# Shaping a minibinder for an HPt domain

How can a small protein cover exposed hydrocarbon without stranding the charges beside it? Burying leucines and valines is favorable, but a charged group stripped of water needs a new partner. That problem is posed by this helical site on an HPt domain-containing protein from Aeromonadaceae.

Target sequence: MLNWQQLQDQLPLLDNEQLSKMSQELGEPVLLRLLAVFLNDGQTQGQVLAQAYSAKDYVQMARSCHSLTAACGSYGAVRCQFLSEKLEQSAKQLDEALINQQFTAWQMALSETLALVKERLHQANS

Starting minibinder, 65 residues: SEDEVEALRRIAANVRSRLLAQLIQRLAIYAIRGGYDGPEDREQAKRRAAELIEIFEEARRRQAQ

Modelled complex:
């Protein structure tokens, strides 16, 4: 059986099939506006979660992770969605060792995902 | 607020695409309840909801054409 680290490595940062379906249904301009909303929310949530982590506020971490699971799923950010679910679980269990490992993985996955979103938004201007 | 949720639900009820209706409903919950607490977070959620309403009204108009 795979552990959470191996499972997250198998997930892409973005589900391109989901984004393609959204573009077909909404039109690319509408999708790009939604991705800009996600970029801003992801940056804000990253800061909120990092502040909660630094303060060891595990209740706030679990709340933020619960909301992030829904947001990431809506935009096809499947790796961040998975990690948010796992981090919520470890925060509720007060498992500091898991929290530390999963927050580090989550932060990297979010940063890389938002970089891809930003690149897609910039390519729309070419 | 409940007014923004109801506005998004009306838009979702009036689109032809099941994918779009599901997306609007999921984002309405996130936009209104986003995981933020506090008065400033509520103002941010209102602004986010208004932006999403405008975006989804554009999507609905495109489908009607």
């Amino acid at each position: 059986m795979l552990n959470w680290q191996q499972l997250q490595d198998q997930l892409p940062l973005l589900d391109n099939e989901q984004l393609s379906k959204m573009s077909q249904e909404l039109g690319e301009p509408v999708l790009l506006r939604l991705l800009a909303v996600f970029l801003n929310d992801g940056q804000t949530q990253g800061q909120v979660l990092a502040q909660a982590y630094s303060a060891k506020d595990y209740v706030q971490m679990a709340r933020s992770c619960h909301s992030l699971t829904a947001a990431c799923g809506s935009y096809g950010a499947v790796r961040c969605q998975f990690l948010s679910e796992k981090l919520e679980q470890s925060a509720k269990q007060l498992d500091e060792a898991l929290i530390n490992q999963q927050f580090t993985a989550w932060q990297m996955a979010l940063s890389e995902t938002l970089a891809l979103v930003k690149e897609r938004l910039h390519q729309a201007n070419s | 607020s409940e007014d923004e949720v109801e506005a998004l639900r009306r838009i979702a009820a009036n689109v032809r695409s099941r994918l779009l209706a599901q997306l609007i409903q999921r984002l309405a919950i996130y936009a209104i309840r986003g995981g933020y607490d506090g008065p400033e977070d509520r103002e941010q959620a209102k602004r986010r909801a208004a932006e999403l309403i405008e975006i989804f009204e554009e999507a609905r108009r495109r489908q009607a054409q």

Every structure and every gain or loss here comes from computation, with no affinity measured. Each design is built from the running best and compared with it.

## 1. Binder positions 27 and 56

The binder's L27 rests on target Y75, and its F56 on target L34. What happens with L27->R and F56->I?

The result is a predicted loss, with no reliable binding pose. Adding charge and removing a ring at nonpolar contacts could each be responsible.

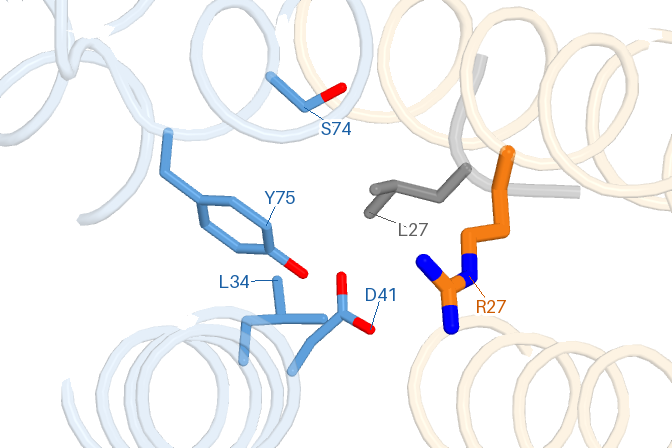
L27->R near target L34, D41, S74 and Y75, with the old side chain gray, the new one orange and target residues blue. These views use one predicted model apiece and draw its polar contacts as dashes; the discussion ignores those that don't recur across predictions.

## 2. Binder positions 58 and 59

Binder E58 and A59 both touch target V30, and E58 forms a salt bridge with target R33. How do E58->Y and A59->V fare?

The prediction hardly moves. Both replacements touch V30 and the salt bridge disappears, perhaps offset by new contacts elsewhere, including a hydrogen bond from binder R62 to the target's L26 backbone.

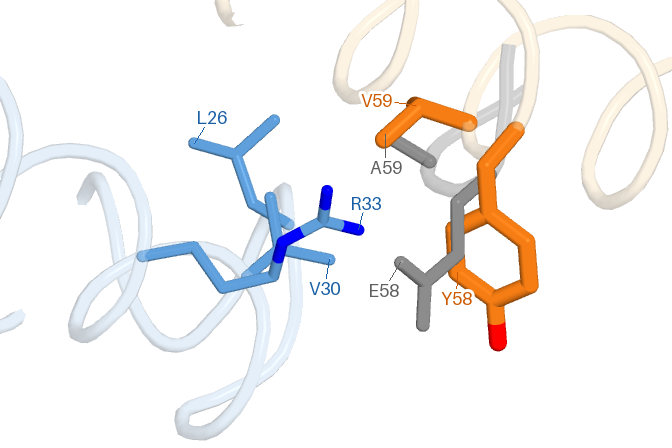
E58->Y and A59->V near target L26, V30 and R33.

## 3. Binder positions 34, 58 and 62

Binder G34 makes a backbone hydrogen bond to target Q45, E58 pairs with target R33, and R62 grazes target L26, P29 and V30. What about G34->T, E58->Q and R62->Y?

Together they bring a predicted gain and are carried forward. T34 touches Q45, and Q58 hydrogen-bonds to R33. Y62 lies against target E25, L26 and G27 while hydrogen-bonding to the target's Q24 backbone. That broader coverage may help, though no mutation is isolated.

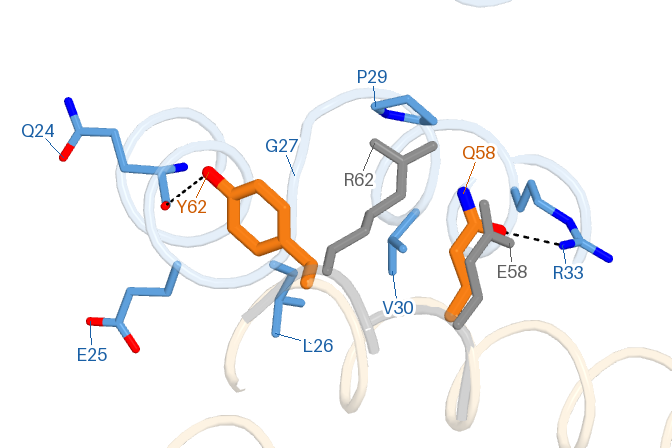
R62->Y and E58->Q beside target Q24 to G27, P29, V30 and R33.

## 4. Binder positions 30 and 55

Binder Y30 contacts target D41, S67 and A71, while I55 meets target R33 and L34. What follows from trimming both, with Y30->F and I55->V?

A predicted loss follows, and the binder's placement becomes uncertain. Either the hydroxyl or the extra carbon may matter.

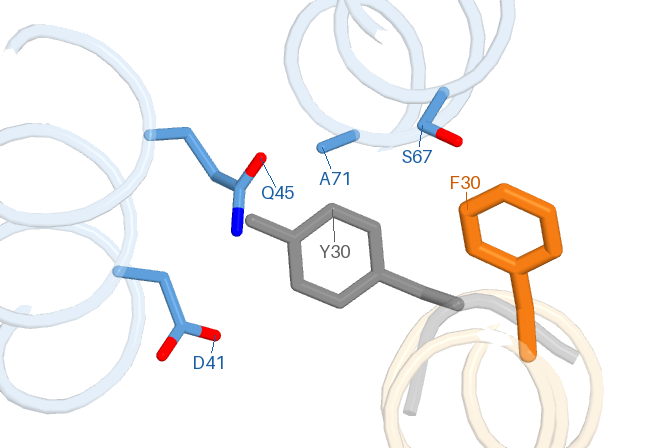
Y30->F, overlaid on the earlier pose, near target D41, Q45, S67 and A71.

## 5. Binder positions 25 and 54

Binder Q25 has no lasting target contact, and E54 pairs with target R33. Do Q25->R and E54->D make a difference?

The computed result is about level. Position 25 still lacks a partner and D54 keeps the salt bridge, so either acid seems able to reach.

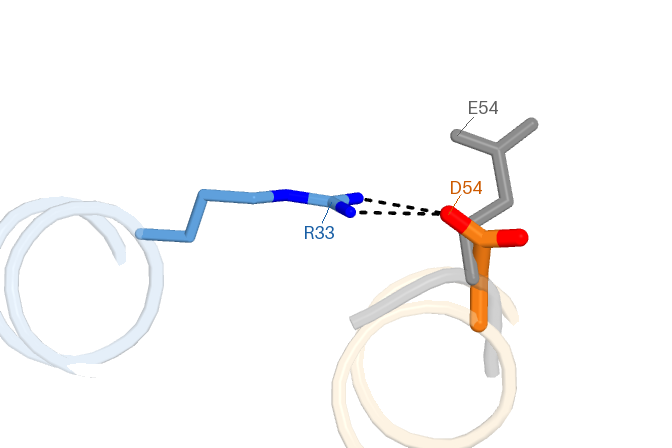
E54->D beside target R33.

## 6. Binder positions 21 and 33

Binder A21 makes no steady contact, whereas the binder's own R33 touches and hydrogen-bonds to target H66. What do A21->K and R33->E do?

Neither gain nor loss is predicted. K21 finds no partner and E33 only brushes target H66 and S67, suggesting that the hydrogen bond is dispensable.

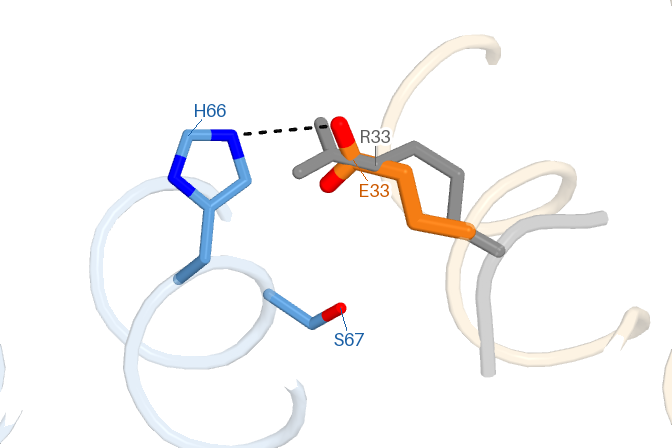
Binder R33->E near target H66 and S67.

## 7. Binder positions 52 and 58

Binder L52 sits against target V37, and Q58 contacts target V30 and R33. Where do L52->M and Q58->Y lead?

They produce a large predicted loss and no dependable pose. Tyrosine at 58 was tolerated in design 2, which casts suspicion on methionine, although the surrounding residues differed there.

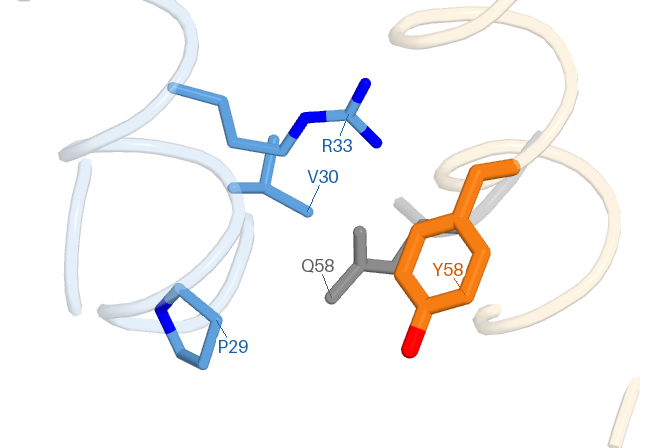
Q58->Y near target P29, V30 and R33.

## 8. Binder positions 27 and 39

Binder L27 touches target Y75, and loop residue P39 has no regular contact. How does the pair L27->W and P39->G perform?

The predicted gain is large, and both join the running best. W27 spans target V37, A71, S74 and Y75, while binder Y30 gives up target D41 and A71. G39 makes no steady contact, so the broad indole ring is the likelier cause.

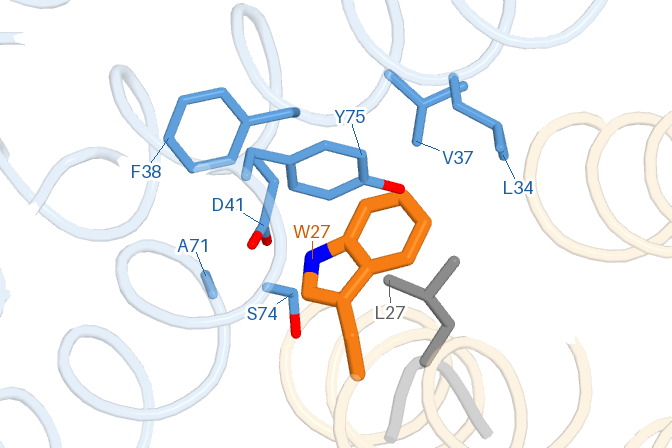
L27->W among target L34, V37, F38, D41, A71, S74 and Y75.

## 9. Binder positions 27 and 58

Binder W27 covers that patch, and Q58 hydrogen-bonds to target R33. What comes of W27->T and Q58->R?

This design suffers a large predicted loss. T27 hydrogen-bonds to target S74 and touches Y75 but leaves V37 and A71, while R58 puts positive charge beside R33. Lost packing and repulsion probably both contribute.

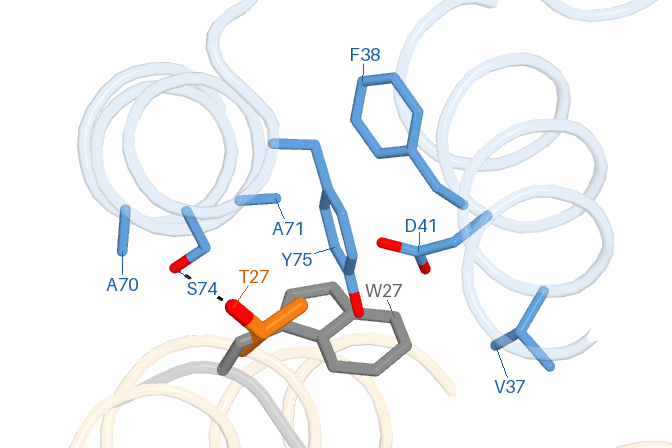
W27->T among target V37, F38, D41, A70, A71, S74 and Y75.

## 10. Binder positions 31 and 38

Binder A31 has no persistent contact, and G38 just reaches target V48. What is the effect of A31->S and G38->R?

A predicted gain makes this the running best. S31 brushes target D41, R38 lies along target Q45, and binder D37 forms a salt bridge with target R63. Extending this polar edge may explain the benefit.

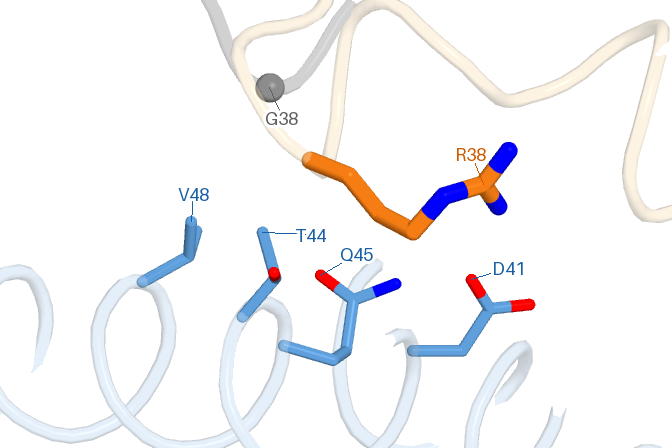
G38->R near target D41, T44, Q45 and V48.

## 11. Binder positions 19 and 56

Binder L19 meets target M22, E25 and L26, and F56 meets target L34. What if leucine and phenylalanine trade places, through L19->F and F56->L?

The trade gives a large predicted loss. F19 picks up target Q18 and K21 but leaves L26, and L56 scarcely reaches L34. Poorer coverage of these two target leucines is a plausible cause.

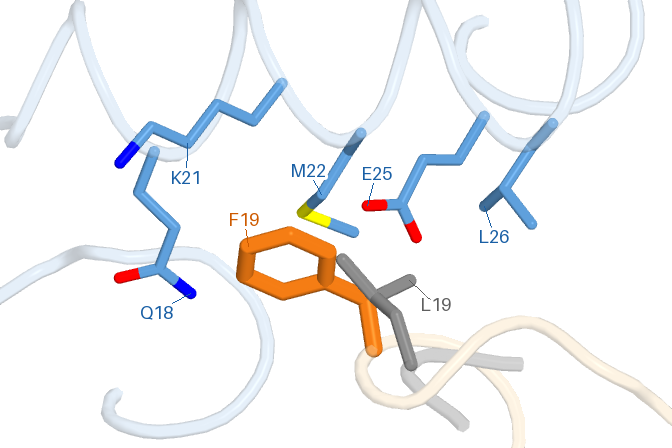
L19->F near target Q18, K21, M22, E25 and L26.

## 12. Binder positions 52 and 58

Binder L52 still covers target V37, and Q58 still contacts target V30 and R33. How about L52->V and Q58->F?

Here the predicted loss is large. V52 makes only faint contact with V37, and F58 lies on target P29 and V30 without bonding to R33. Since design 2 tolerated a ring at 58, the shortened side chain at 52 may matter more.

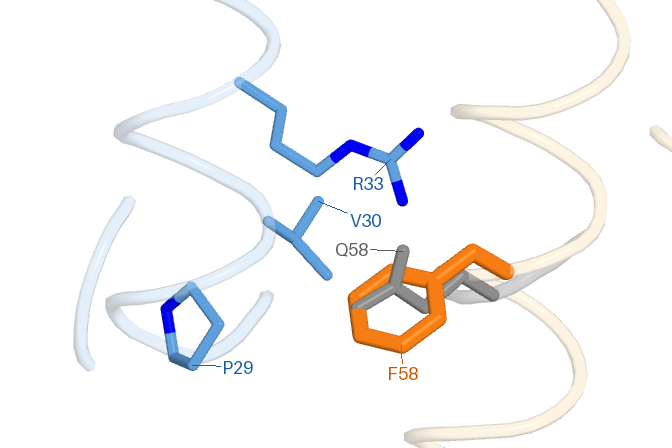
Q58->F beside target P29, V30 and R33.

## 13. Binder positions 27 and 34

Binder W27 now touches target L34, V37, A71, S74 and Y75, while T34 skims target S67. What do W27->L and T34->S bring?

They bring a large predicted loss. L27 retains only Y75, and S34 grazes target Q45. With glycine still at binder position 39, this strengthens the inference that tryptophan drove design 8.

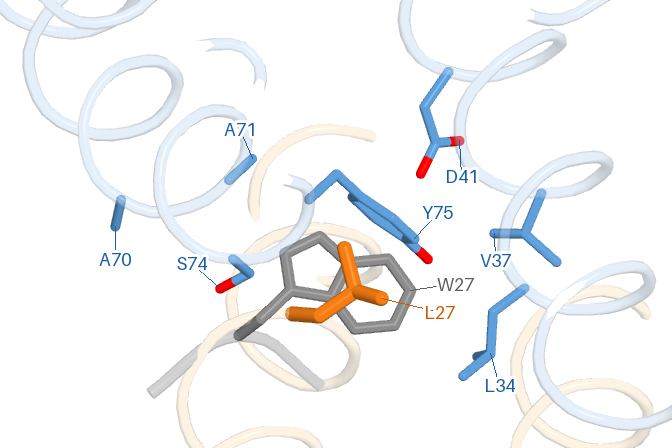
W27->L among target L34, V37, D41, A70, A71, S74 and Y75.

## 14. Binder positions 20 and 31

Binder L20 rests on target L26, and S31 lightly touches target D41. How do L20->I and S31->Y turn out?

The pair earns a predicted gain and is kept. I20 holds L26, joined by binder L23, and Y31 covers target V37 and D41, although binder R48 loses its salt bridge to D41. Tyrosine plausibly suits this boundary between nonpolar and charged surface, but isoleucine may contribute too.

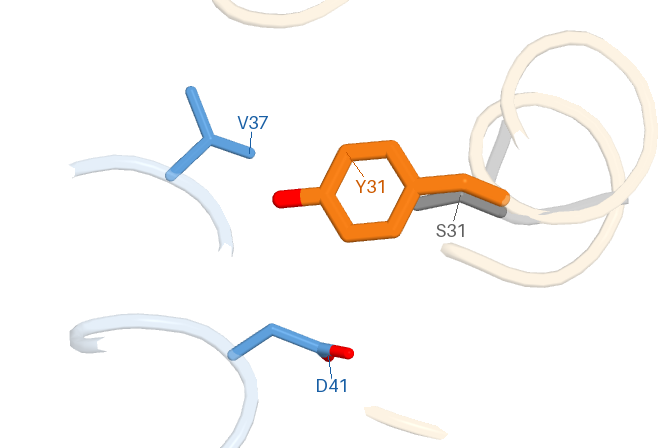
S31->Y beside target V37 and D41.

## 15. Binder positions 30, 48 and 56

Binder Y30 contacts target S67, R48 grazes target N40, and F56 touches target L34. What results from Y30->E, R48->I and F56->V?

No trustworthy pose emerges, and the predicted loss is large. Removing two interface rings may be the cause, but the three effects cannot be separated.

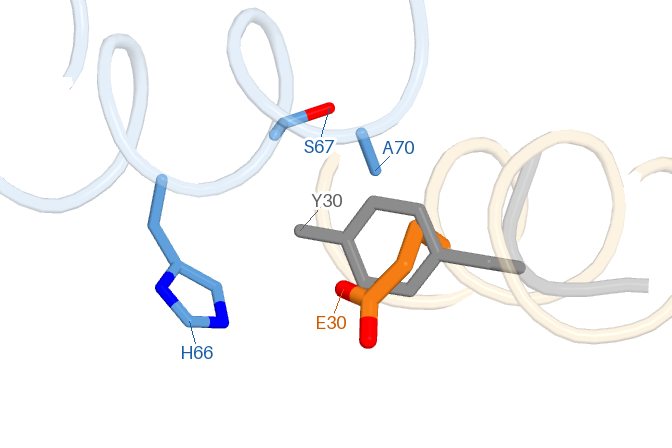
Y30->E near target H66, S67 and A70.

## 16. Binder positions 9, 37 and 45

Binder R9 and A45 lack steady contacts, and D37 now only brushes target V48 and R63. Do R9->A, D37->R and A45->I matter?

The computation shows a large loss. None of the replacements holds a target contact, and binder R38 loses a salt bridge with target D41. The contacts leave the size of this loss unexplained.

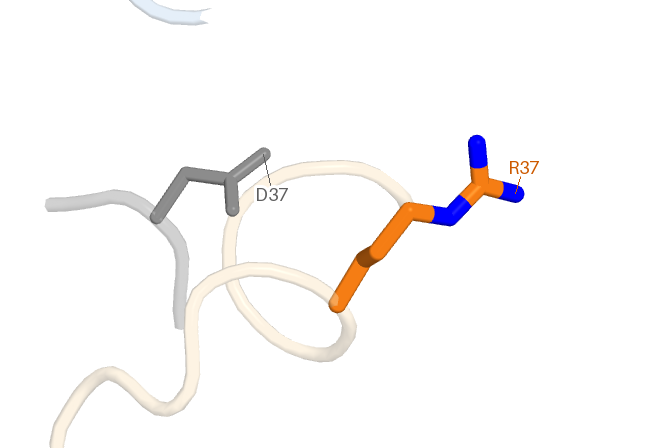
D37->R, with the old binder overlaid on the new pose and no target residue close enough to draw.

## What this target wants

Design 14 is the best overall, with a confidently modelled interface and a large predicted gain over the start. It carries L20->I, L27->W, A31->Y, G34->T, G38->R, P39->G, E58->Q and R62->Y.

Final sequence: SEDEVEALRRIAANVRSRLIAQLIQRWAIYYIRTGYDRGEDREQAKRRAAELIEIFEQARRYQAQ

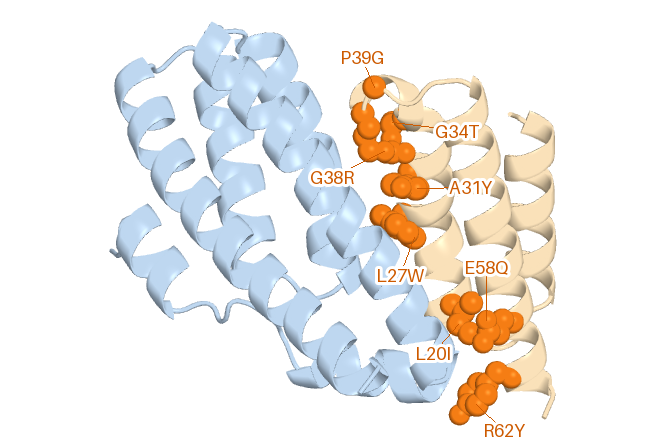
The final complex, with the target pale blue, the binder pale orange and side chains that differ from the start as orange spheres.

The predictions most clearly favor tryptophan at binder position 27, spanning target L34, V37, A71, S74 and Y75. Around it they favor nonpolar packing: binder L19, I20 and L23 over target M22 and L26, binder L52 on target V37, and binder I55 and F56 on target L34.

At the margins, the favored side chains combine packing with polar groups. Binder Y30 meets target S67, Y31 and R38 meet target D41, and Y62 covers target E25 to G27. Target R33 is served by an acid at binder position 54 and glutamine at 58.

The predictions argue against shrinking or charging binder position 27, and against placing positive charge beside target R33. Every design that replaces binder Y30, L52 or F56 also shows a predicted loss, always alongside other mutations, so keeping those three is the cautious choice.